The surface this minibinder covers on its target, a DinB-like domain-containing protein from the FCB group, is a largely hydrophobic helical patch with neighbouring strands and loops, edged by arginines and lysines.

Target sequence: MQSGTSSERSGLAKRFGEVEREVADFFSSLRDDEFVHRVNDAWTPAEHLHHLNIGVSAVAKALGYPKLLPRVLFGRARGPSRTFEAVRDTYRGLLAGGGGATGAYVPPRDDPAAAQVPAHREALLARWGRVNARLVAAAESWTDAHLDRIRLPHPILGKLTVREMLFFTLYHNTHHVAAAKRRLDRFRSET

Starting binder: MFNFTKKQQEQYDLMLKKAKSNFEEAHEEEVERFAKDKGRKPSKKEKKDIKKSQKKIDKRDMPGMPDFLGTFIAASGGTDLTSDN

Backbone model:
Amino acid sequence: MQSGTSSERSGLAKRFGEVEREVADFFSSLRDDEFVHRVNDAWTPAEHLHHLNIGVSAVAKALGYPKLLPRVLFGRARGPSRTFEAVRDTYRGLLAGGGGATGAYVPPRDDPAAAQVPAHREALLARWGRVNARLVAAAESWTDAHLDRIRLPHPILGKLTVREMLFFTLYHNTHHVAAAKRRLDRFRSET
Amino acid sequence: MFNFTKKQQEQYDLMLKKAKSNFEEAHEEEVERFAKDKGRKPSKKEKKDIKKSQKKIDKRDMPGMPDFLGTFIAASGGTDLTSDN
């Protein structure tokens, strides 16, 4: 990886495709009982995937509006976009301090009947494909100048440039797979 | 559109109030970009045309603005979206 170049636009589209596949592969690989298993009050794998759909959908929707809209509502960036690693590390630090999903980003509790689990997973994975395709398509009209100048608000990180929001989204997707995997490992060790 | 709480409605109104200043700044940026692209300053008519085009987009998107802004306000959990942080 080149130093200071993790922000390249063509590299971003490739990374989104790779992460989309990683997420889909993980959640597809689970047994039906694993996909909806709740450890204590933690999110189930289904709820993690639902949360990711909500997050990616929100970013895709924002990028689909005329660029003047976020520029006028949220102002312009005054400095360069942070690196992927800086965005990741800032987010991790805020989570260690007790931050987390709020409001519309909290998935509804999701306890489908056993017979419904295959259809429920299929629907979540189909949406995952759609929201990621929408995000990538929306991002294609964004030049590097747009990505670094226009800002979107993040509920925990504050205002991010659009490039930083895309970096966050990449990390966030892998972060939740890791979280779901840790719960799955615990479930498997107890059964 | 959205059923805003009192705080969310106040945030929405404040952001619309700040939008005028941000719009004028964005207009200046488009004038500067025109100058770079053309290698010359825009004429008075060209400046008017740039601003008219920006305002037309703004007017066209007014029905969508509450949905767009509301999405971020609803997700904010009380975060001040008007700050420069």

Nothing here was measured in a lab: the structures are computed, and each outcome reflects how a model rates the interface.

At the start, the binder's first helix lies against target Val72, Leu73 and Phe74 and pairs two glutamates with target arginines. Its second helix brings Phe68 and Phe72 to the hydrophobic patch. Each round modifies the running best, initially this design.

Round 1: what does E29Q+F72V do?

Prediction: The pair scores far below the start. Binder Glu29 had formed salt bridges with target Arg71 and Arg76, while binder Phe72 rested against target Ala62, Phe74, Leu152 and Pro153. The variant cannot be placed reliably. Lost charge, lost bulk or both could be responsible.

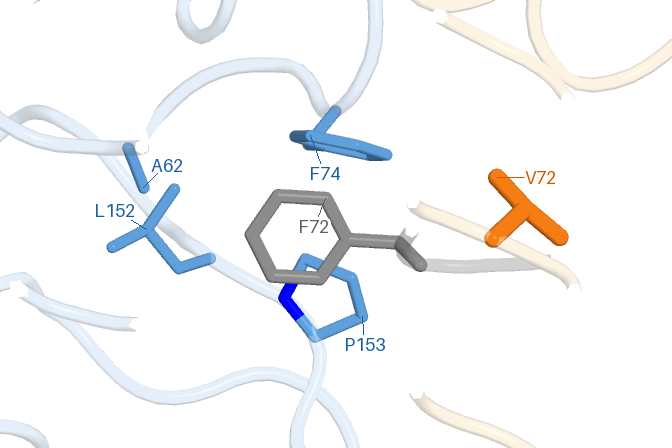
F72V overlaid on the earlier pose, with the old side chain gray, the new one orange, and target Ala62, Phe74, Leu152 and Pro153 blue. In every panel, a dashed line is a polar contact in that particular model; the text follows the consensus of the predictions, so the two can differ.

Round 2: how does A19K+D61Y fare?

Prediction: It is predicted to bind better and becomes the running best. Binder Lys19 touches target Val72, as alanine did. Binder Tyr61 keeps the aspartate's contact with target Pro66 and adds target Tyr65 and Leu69. A ring plausibly suits this nonpolar patch better than a carboxylate, although neither substitution is tested alone. The binder also shifts, bringing its Ile57 onto target Leu68 and losing, among other contacts, a salt bridge to target Lys61.

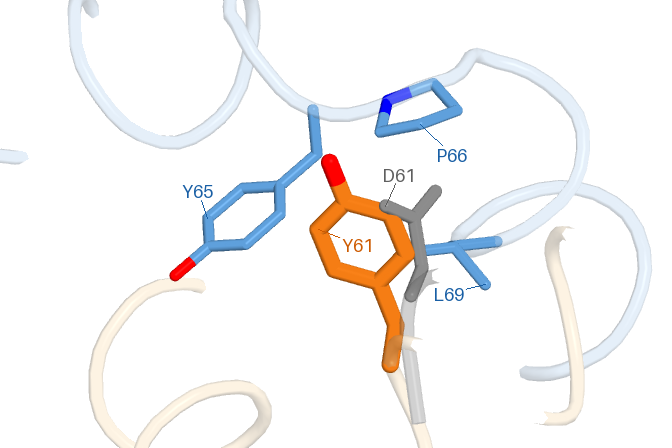
D61Y beside target Tyr65, Pro66 and Leu69.

Round 3: what follows from F68W?

Prediction: This substitution is expected to reduce affinity sharply. Binder Phe68 sat against target Tyr65 and Leu73, and with tryptophan no dependable arrangement emerges. The larger ring may not fit the interface as it is arranged in this design.

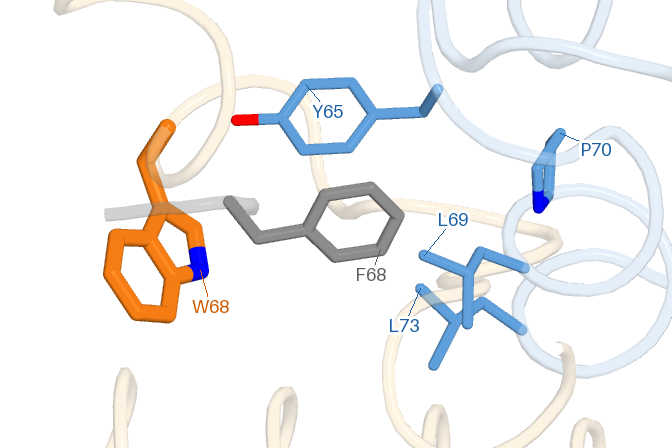
F68W overlaid on the earlier pose, with target Tyr65, Leu69, Pro70 and Leu73.

Round 4: what about E29R+A75L?

Prediction: The variant is predicted to bind far worse. Arginine puts a positive charge where binder Glu29 paired with target Arg71, Arg76 and Arg149, while binder Ala75 had no consistent partner. Repulsion is a reasonable guess, but the modelled complex is too uncertain to exclude crowding by the leucine.

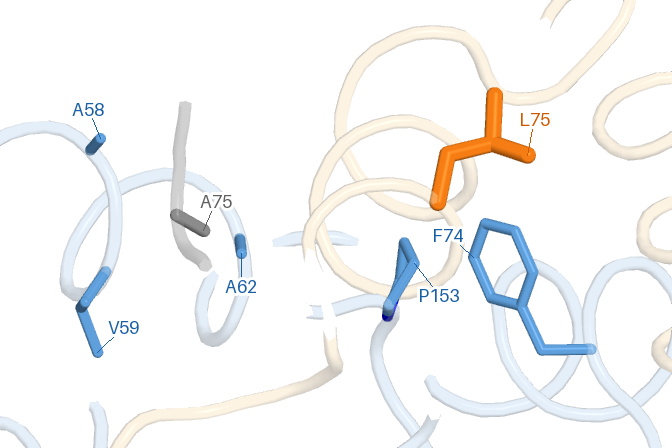
A75L overlaid on the earlier pose, near target Ala58, Ala62, Phe74 and Pro153.

Round 5: how does E29Y+I57F compare?

Prediction: It scores far below the running best. Tyrosine cannot reproduce the salt bridges of binder Glu29, and phenylalanine adds bulk where binder Ile57 met target Pro66 and Leu68. Either could explain why the binder finds no clear seat.

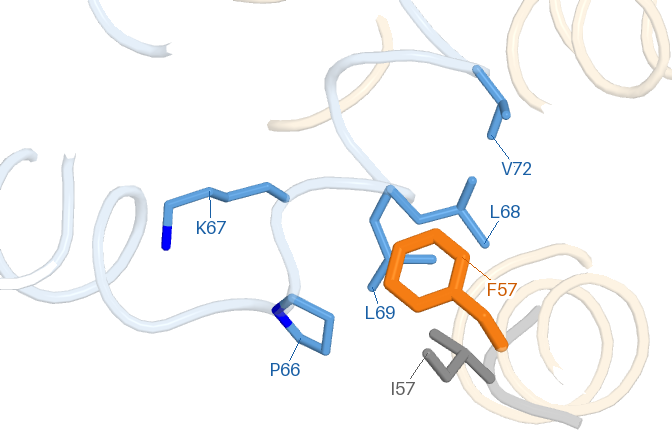
I57F overlaid on the earlier pose, near target Pro66, Leu68 and Leu69.

Round 6: what is the effect of E29K+F72R?

Prediction: Together they are predicted to weaken binding greatly. Binder position 29 reverses its charge beside the target arginines, and a charged side chain replaces the binder ring that covered target Phe74, Leu152 and Pro153. Both look chemically unfavorable, though there is no trustworthy structure to inspect.

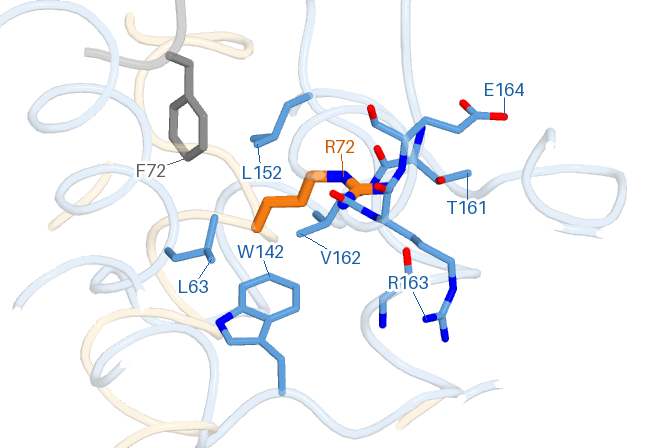
F72R overlaid on the earlier pose, with target Leu63, Trp142, Leu147 and Leu152 among the residues drawn.

Round 7: where does F68W+L81F land?

Prediction: This pair scores far below the running best, and its placement is uncertain. Leu81, in the binder's tail loop, had no lasting target contact. F68W alone caused a large drop in this same design, so the result says little about L81F.

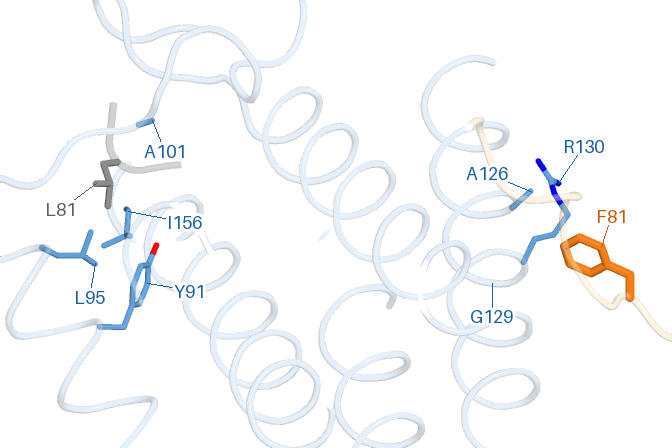
L81F overlaid on the earlier pose, near target Tyr91, Leu95, Ala101 and Ile156.

Round 8: what happens with A26P+F72Y?

Prediction: The design is predicted to bind much worse. Binder Ala26 only grazed target Leu68, Arg71 and Val72, but proline there could distort the first helix. Tyrosine at binder position 72 adds a hydroxyl to a ring in nonpolar surroundings. No convincing complex results, and the two effects cannot be separated.

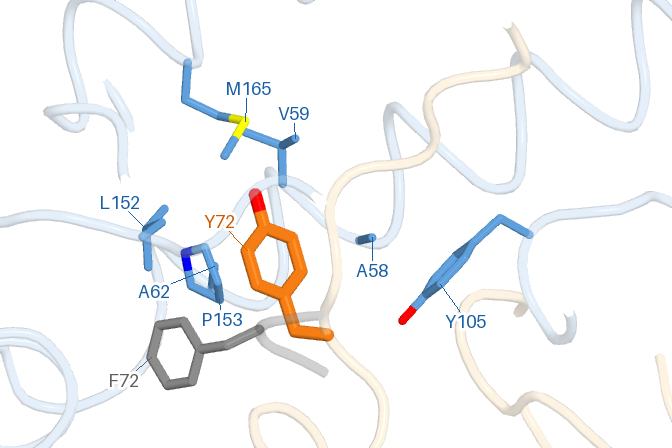
F72Y with target Ala62, Tyr105, Leu152 and Pro153 among the residues drawn.

Round 9: what does D84L do?

Prediction: It scores about level with the running best and is not kept. In the current pose, binder Asp84 just brushes target His175, Ala179 and Arg183. The leucine hydrogen-bonds to that arginine through its backbone, which needs no particular side chain.

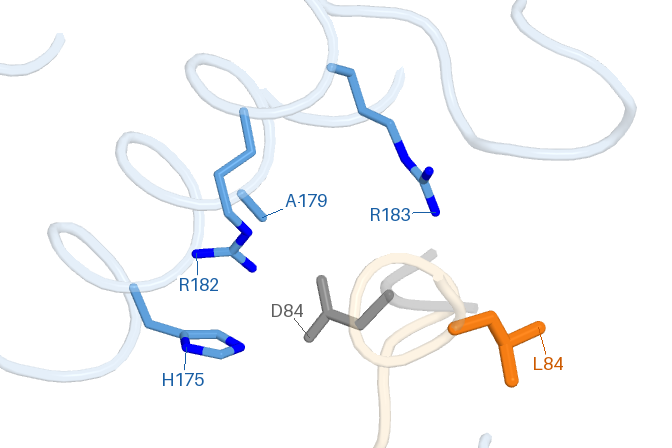
D84L beside target His175, Ala179, Arg182 and Arg183.

Round 10: how does M15I fare?

Prediction: The substitution is expected to enhance affinity and is carried forward. In the binder's first helix, Met15 leaned on target Phe74, whereas Ile15 meets target Leu73. A stiffer, branched hydrophobic side chain may fit more snugly, though the exchange of partners alone does not explain the gain.

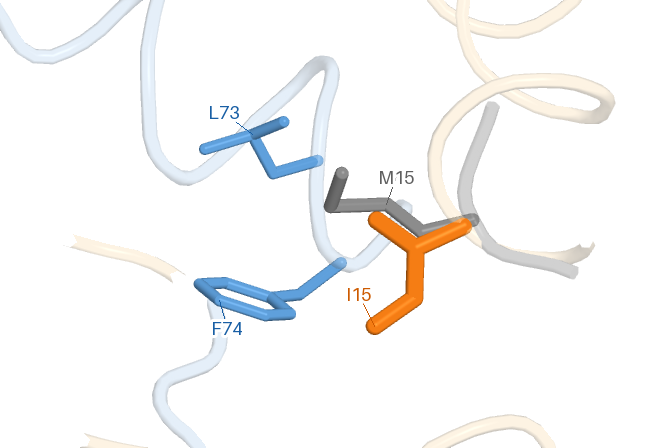
M15I beside target Leu73 and Phe74.

Round 11: what comes of P66L?

Prediction: It is predicted to strengthen binding greatly, giving a new running best. Binder Pro66 had no stable contact, while Leu66 reaches target Leu73. Leucine adds hydrophobic surface and restores a backbone NH, which may let the second helix settle differently. The binder does move: its Met62 gains target Leu69 and Val72, and its Gly64 backbone hydrogen-bonds to target Tyr65, a residue that binder Tyr61 and Phe68 now leave.

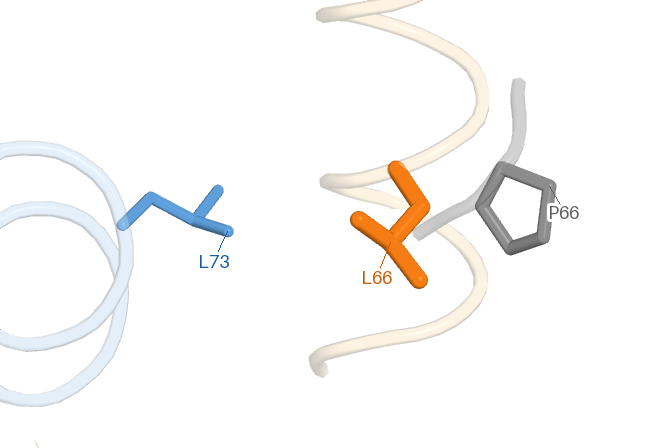
P66L beside target Leu73.

Round 12: what about M62F+F68Q?

Prediction: Expected affinity is about unchanged, so the running best stays. Binder Phe62 keeps the methionine's contacts with target Leu69 and Leu73 but not Val72. Binder Gln68 stays against target Lys61 and Ala62 and hydrogen-bonds to the backbone of target Ala58. Elsewhere, binder Tyr61 regains target Tyr65 and binder Leu66 loses target Leu73, among other changes that may cancel out. In this setting, binder position 68 need not be aromatic.

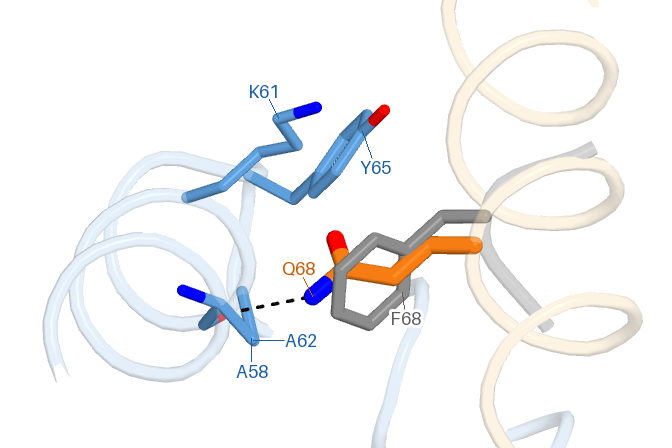
F68Q beside target Ala58, Lys61, Ala62 and Tyr65.

Round 13: how does F68W+F72V compare?

Prediction: The pair scores above the running best and replaces it. Binder Phe68 had touched target Ala58, Lys61 and Ala62. Tryptophan hydrogen-bonds to the backbone of the first, keeps the other two, and extends to target Phe74, Leu152 and Pro153. Binder Val72 retains the old ring's contacts with target Pro153, His154 and Pro155 but gives up Tyr105. Binder Ala75 and Ser76 also settle onto target Pro155.

Both substitutions appeared earlier in variants that scored far lower. The smaller valine may make room for tryptophan one helical turn away, or the shift that followed P66L may have changed what fits. These rounds do not distinguish the two explanations.

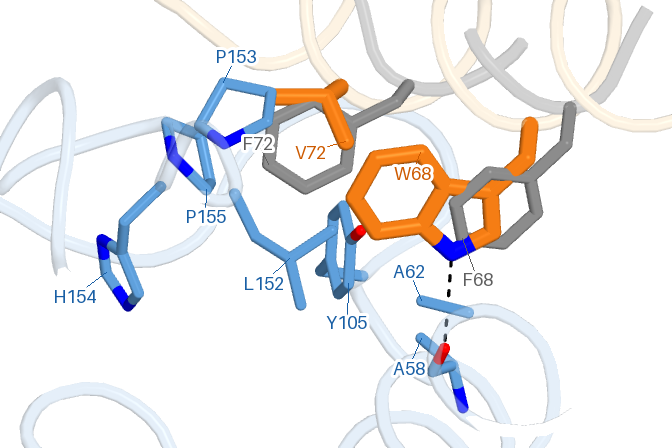
F68W+F72V with target Ala58, Ala62, Tyr105 and Leu152 through Pro155.

Round 14: what is the effect of Y61R?

Prediction: The variant is predicted to bind about equally well and is not adopted. Binder Arg61 keeps the tyrosine's contact with target Pro66 but loses target Leu69. Arginine's long aliphatic stem may be enough here, which suggests the ring is dispensable in this design.

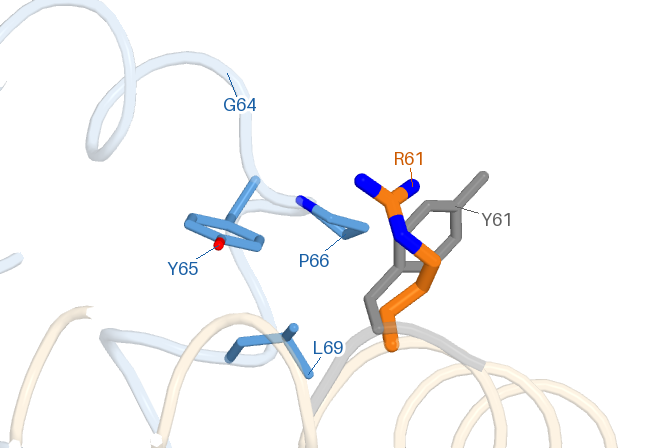
Y61R beside target Gly64, Tyr65, Pro66 and Leu69.

Round 15: what happens with E29A+L66A?

Prediction: The two are expected to reduce affinity severely. The salt bridges from binder Glu29 to target Arg71 and Arg76 disappear, as does the contact between binder Leu66 and target Leu73, and neither alanine finds a regular partner. The binder shifts, and its Phe23, Glu25 and Gln54 lose contacts too. Lost charge pairing and lost hydrophobic packing may both contribute.

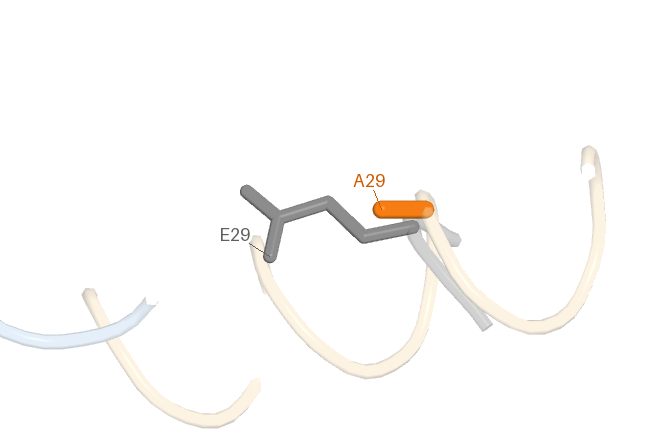
E29A with the old binder overlaid on the new pose and no target residue near enough to draw.

The overall best is the design from round 13, carrying M15I+A19K+D61Y+P66L+F68W+F72V. It scores far above the start, and its interface is modelled with confidence.

Final binder: MFNFTKKQQEQYDLILKKKKSNFEEAHEEEVERFAKDKGRKPSKKEKKDIKKSQKKIDKRYMPGMLDWLGTVIAASGGTDLTSDN

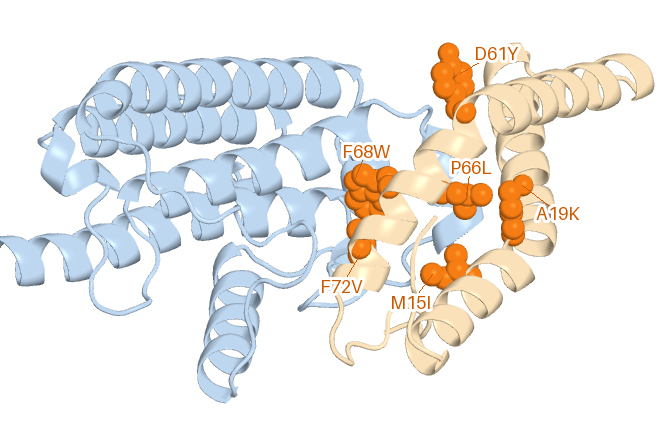
The whole final complex, with the target pale blue, the binder pale orange and the side chains that differ from the start as orange spheres.

The predictions favor a hydrophobic binder face over target Leu69, Val72, Leu73 and Phe74, supplied by binder Ile15, Met62, Met65, Leu66 and Leu69. The clearest single gains come from leucine in place of proline at binder position 66 and isoleucine at 15. Between target Ala58 and the stretch from Leu152 to Pro155, they favor a large ring at binder position 68 together with a small nonpolar residue at 72, at least with Leu66 present. Binder position 61, over target Pro66, accepts tyrosine or arginine.

At the positively charged rim, the favored design keeps acidic side chains: binder Glu25 and Glu29 face target Arg71, with Glu29 also reaching target Arg76. Every variant lacking Glu29 scores far lower, although each carries a second substitution. Binder Asp84 also ends up in salt bridges, but tolerated leucine in an earlier pose. The predictions disfavor Trp68 in a binder that still has Pro66 and Phe72. Less certainly, since the evidence comes from pairs, they also argue against proline within the first helix and a charged or hydroxyl-bearing side chain at binder position 72.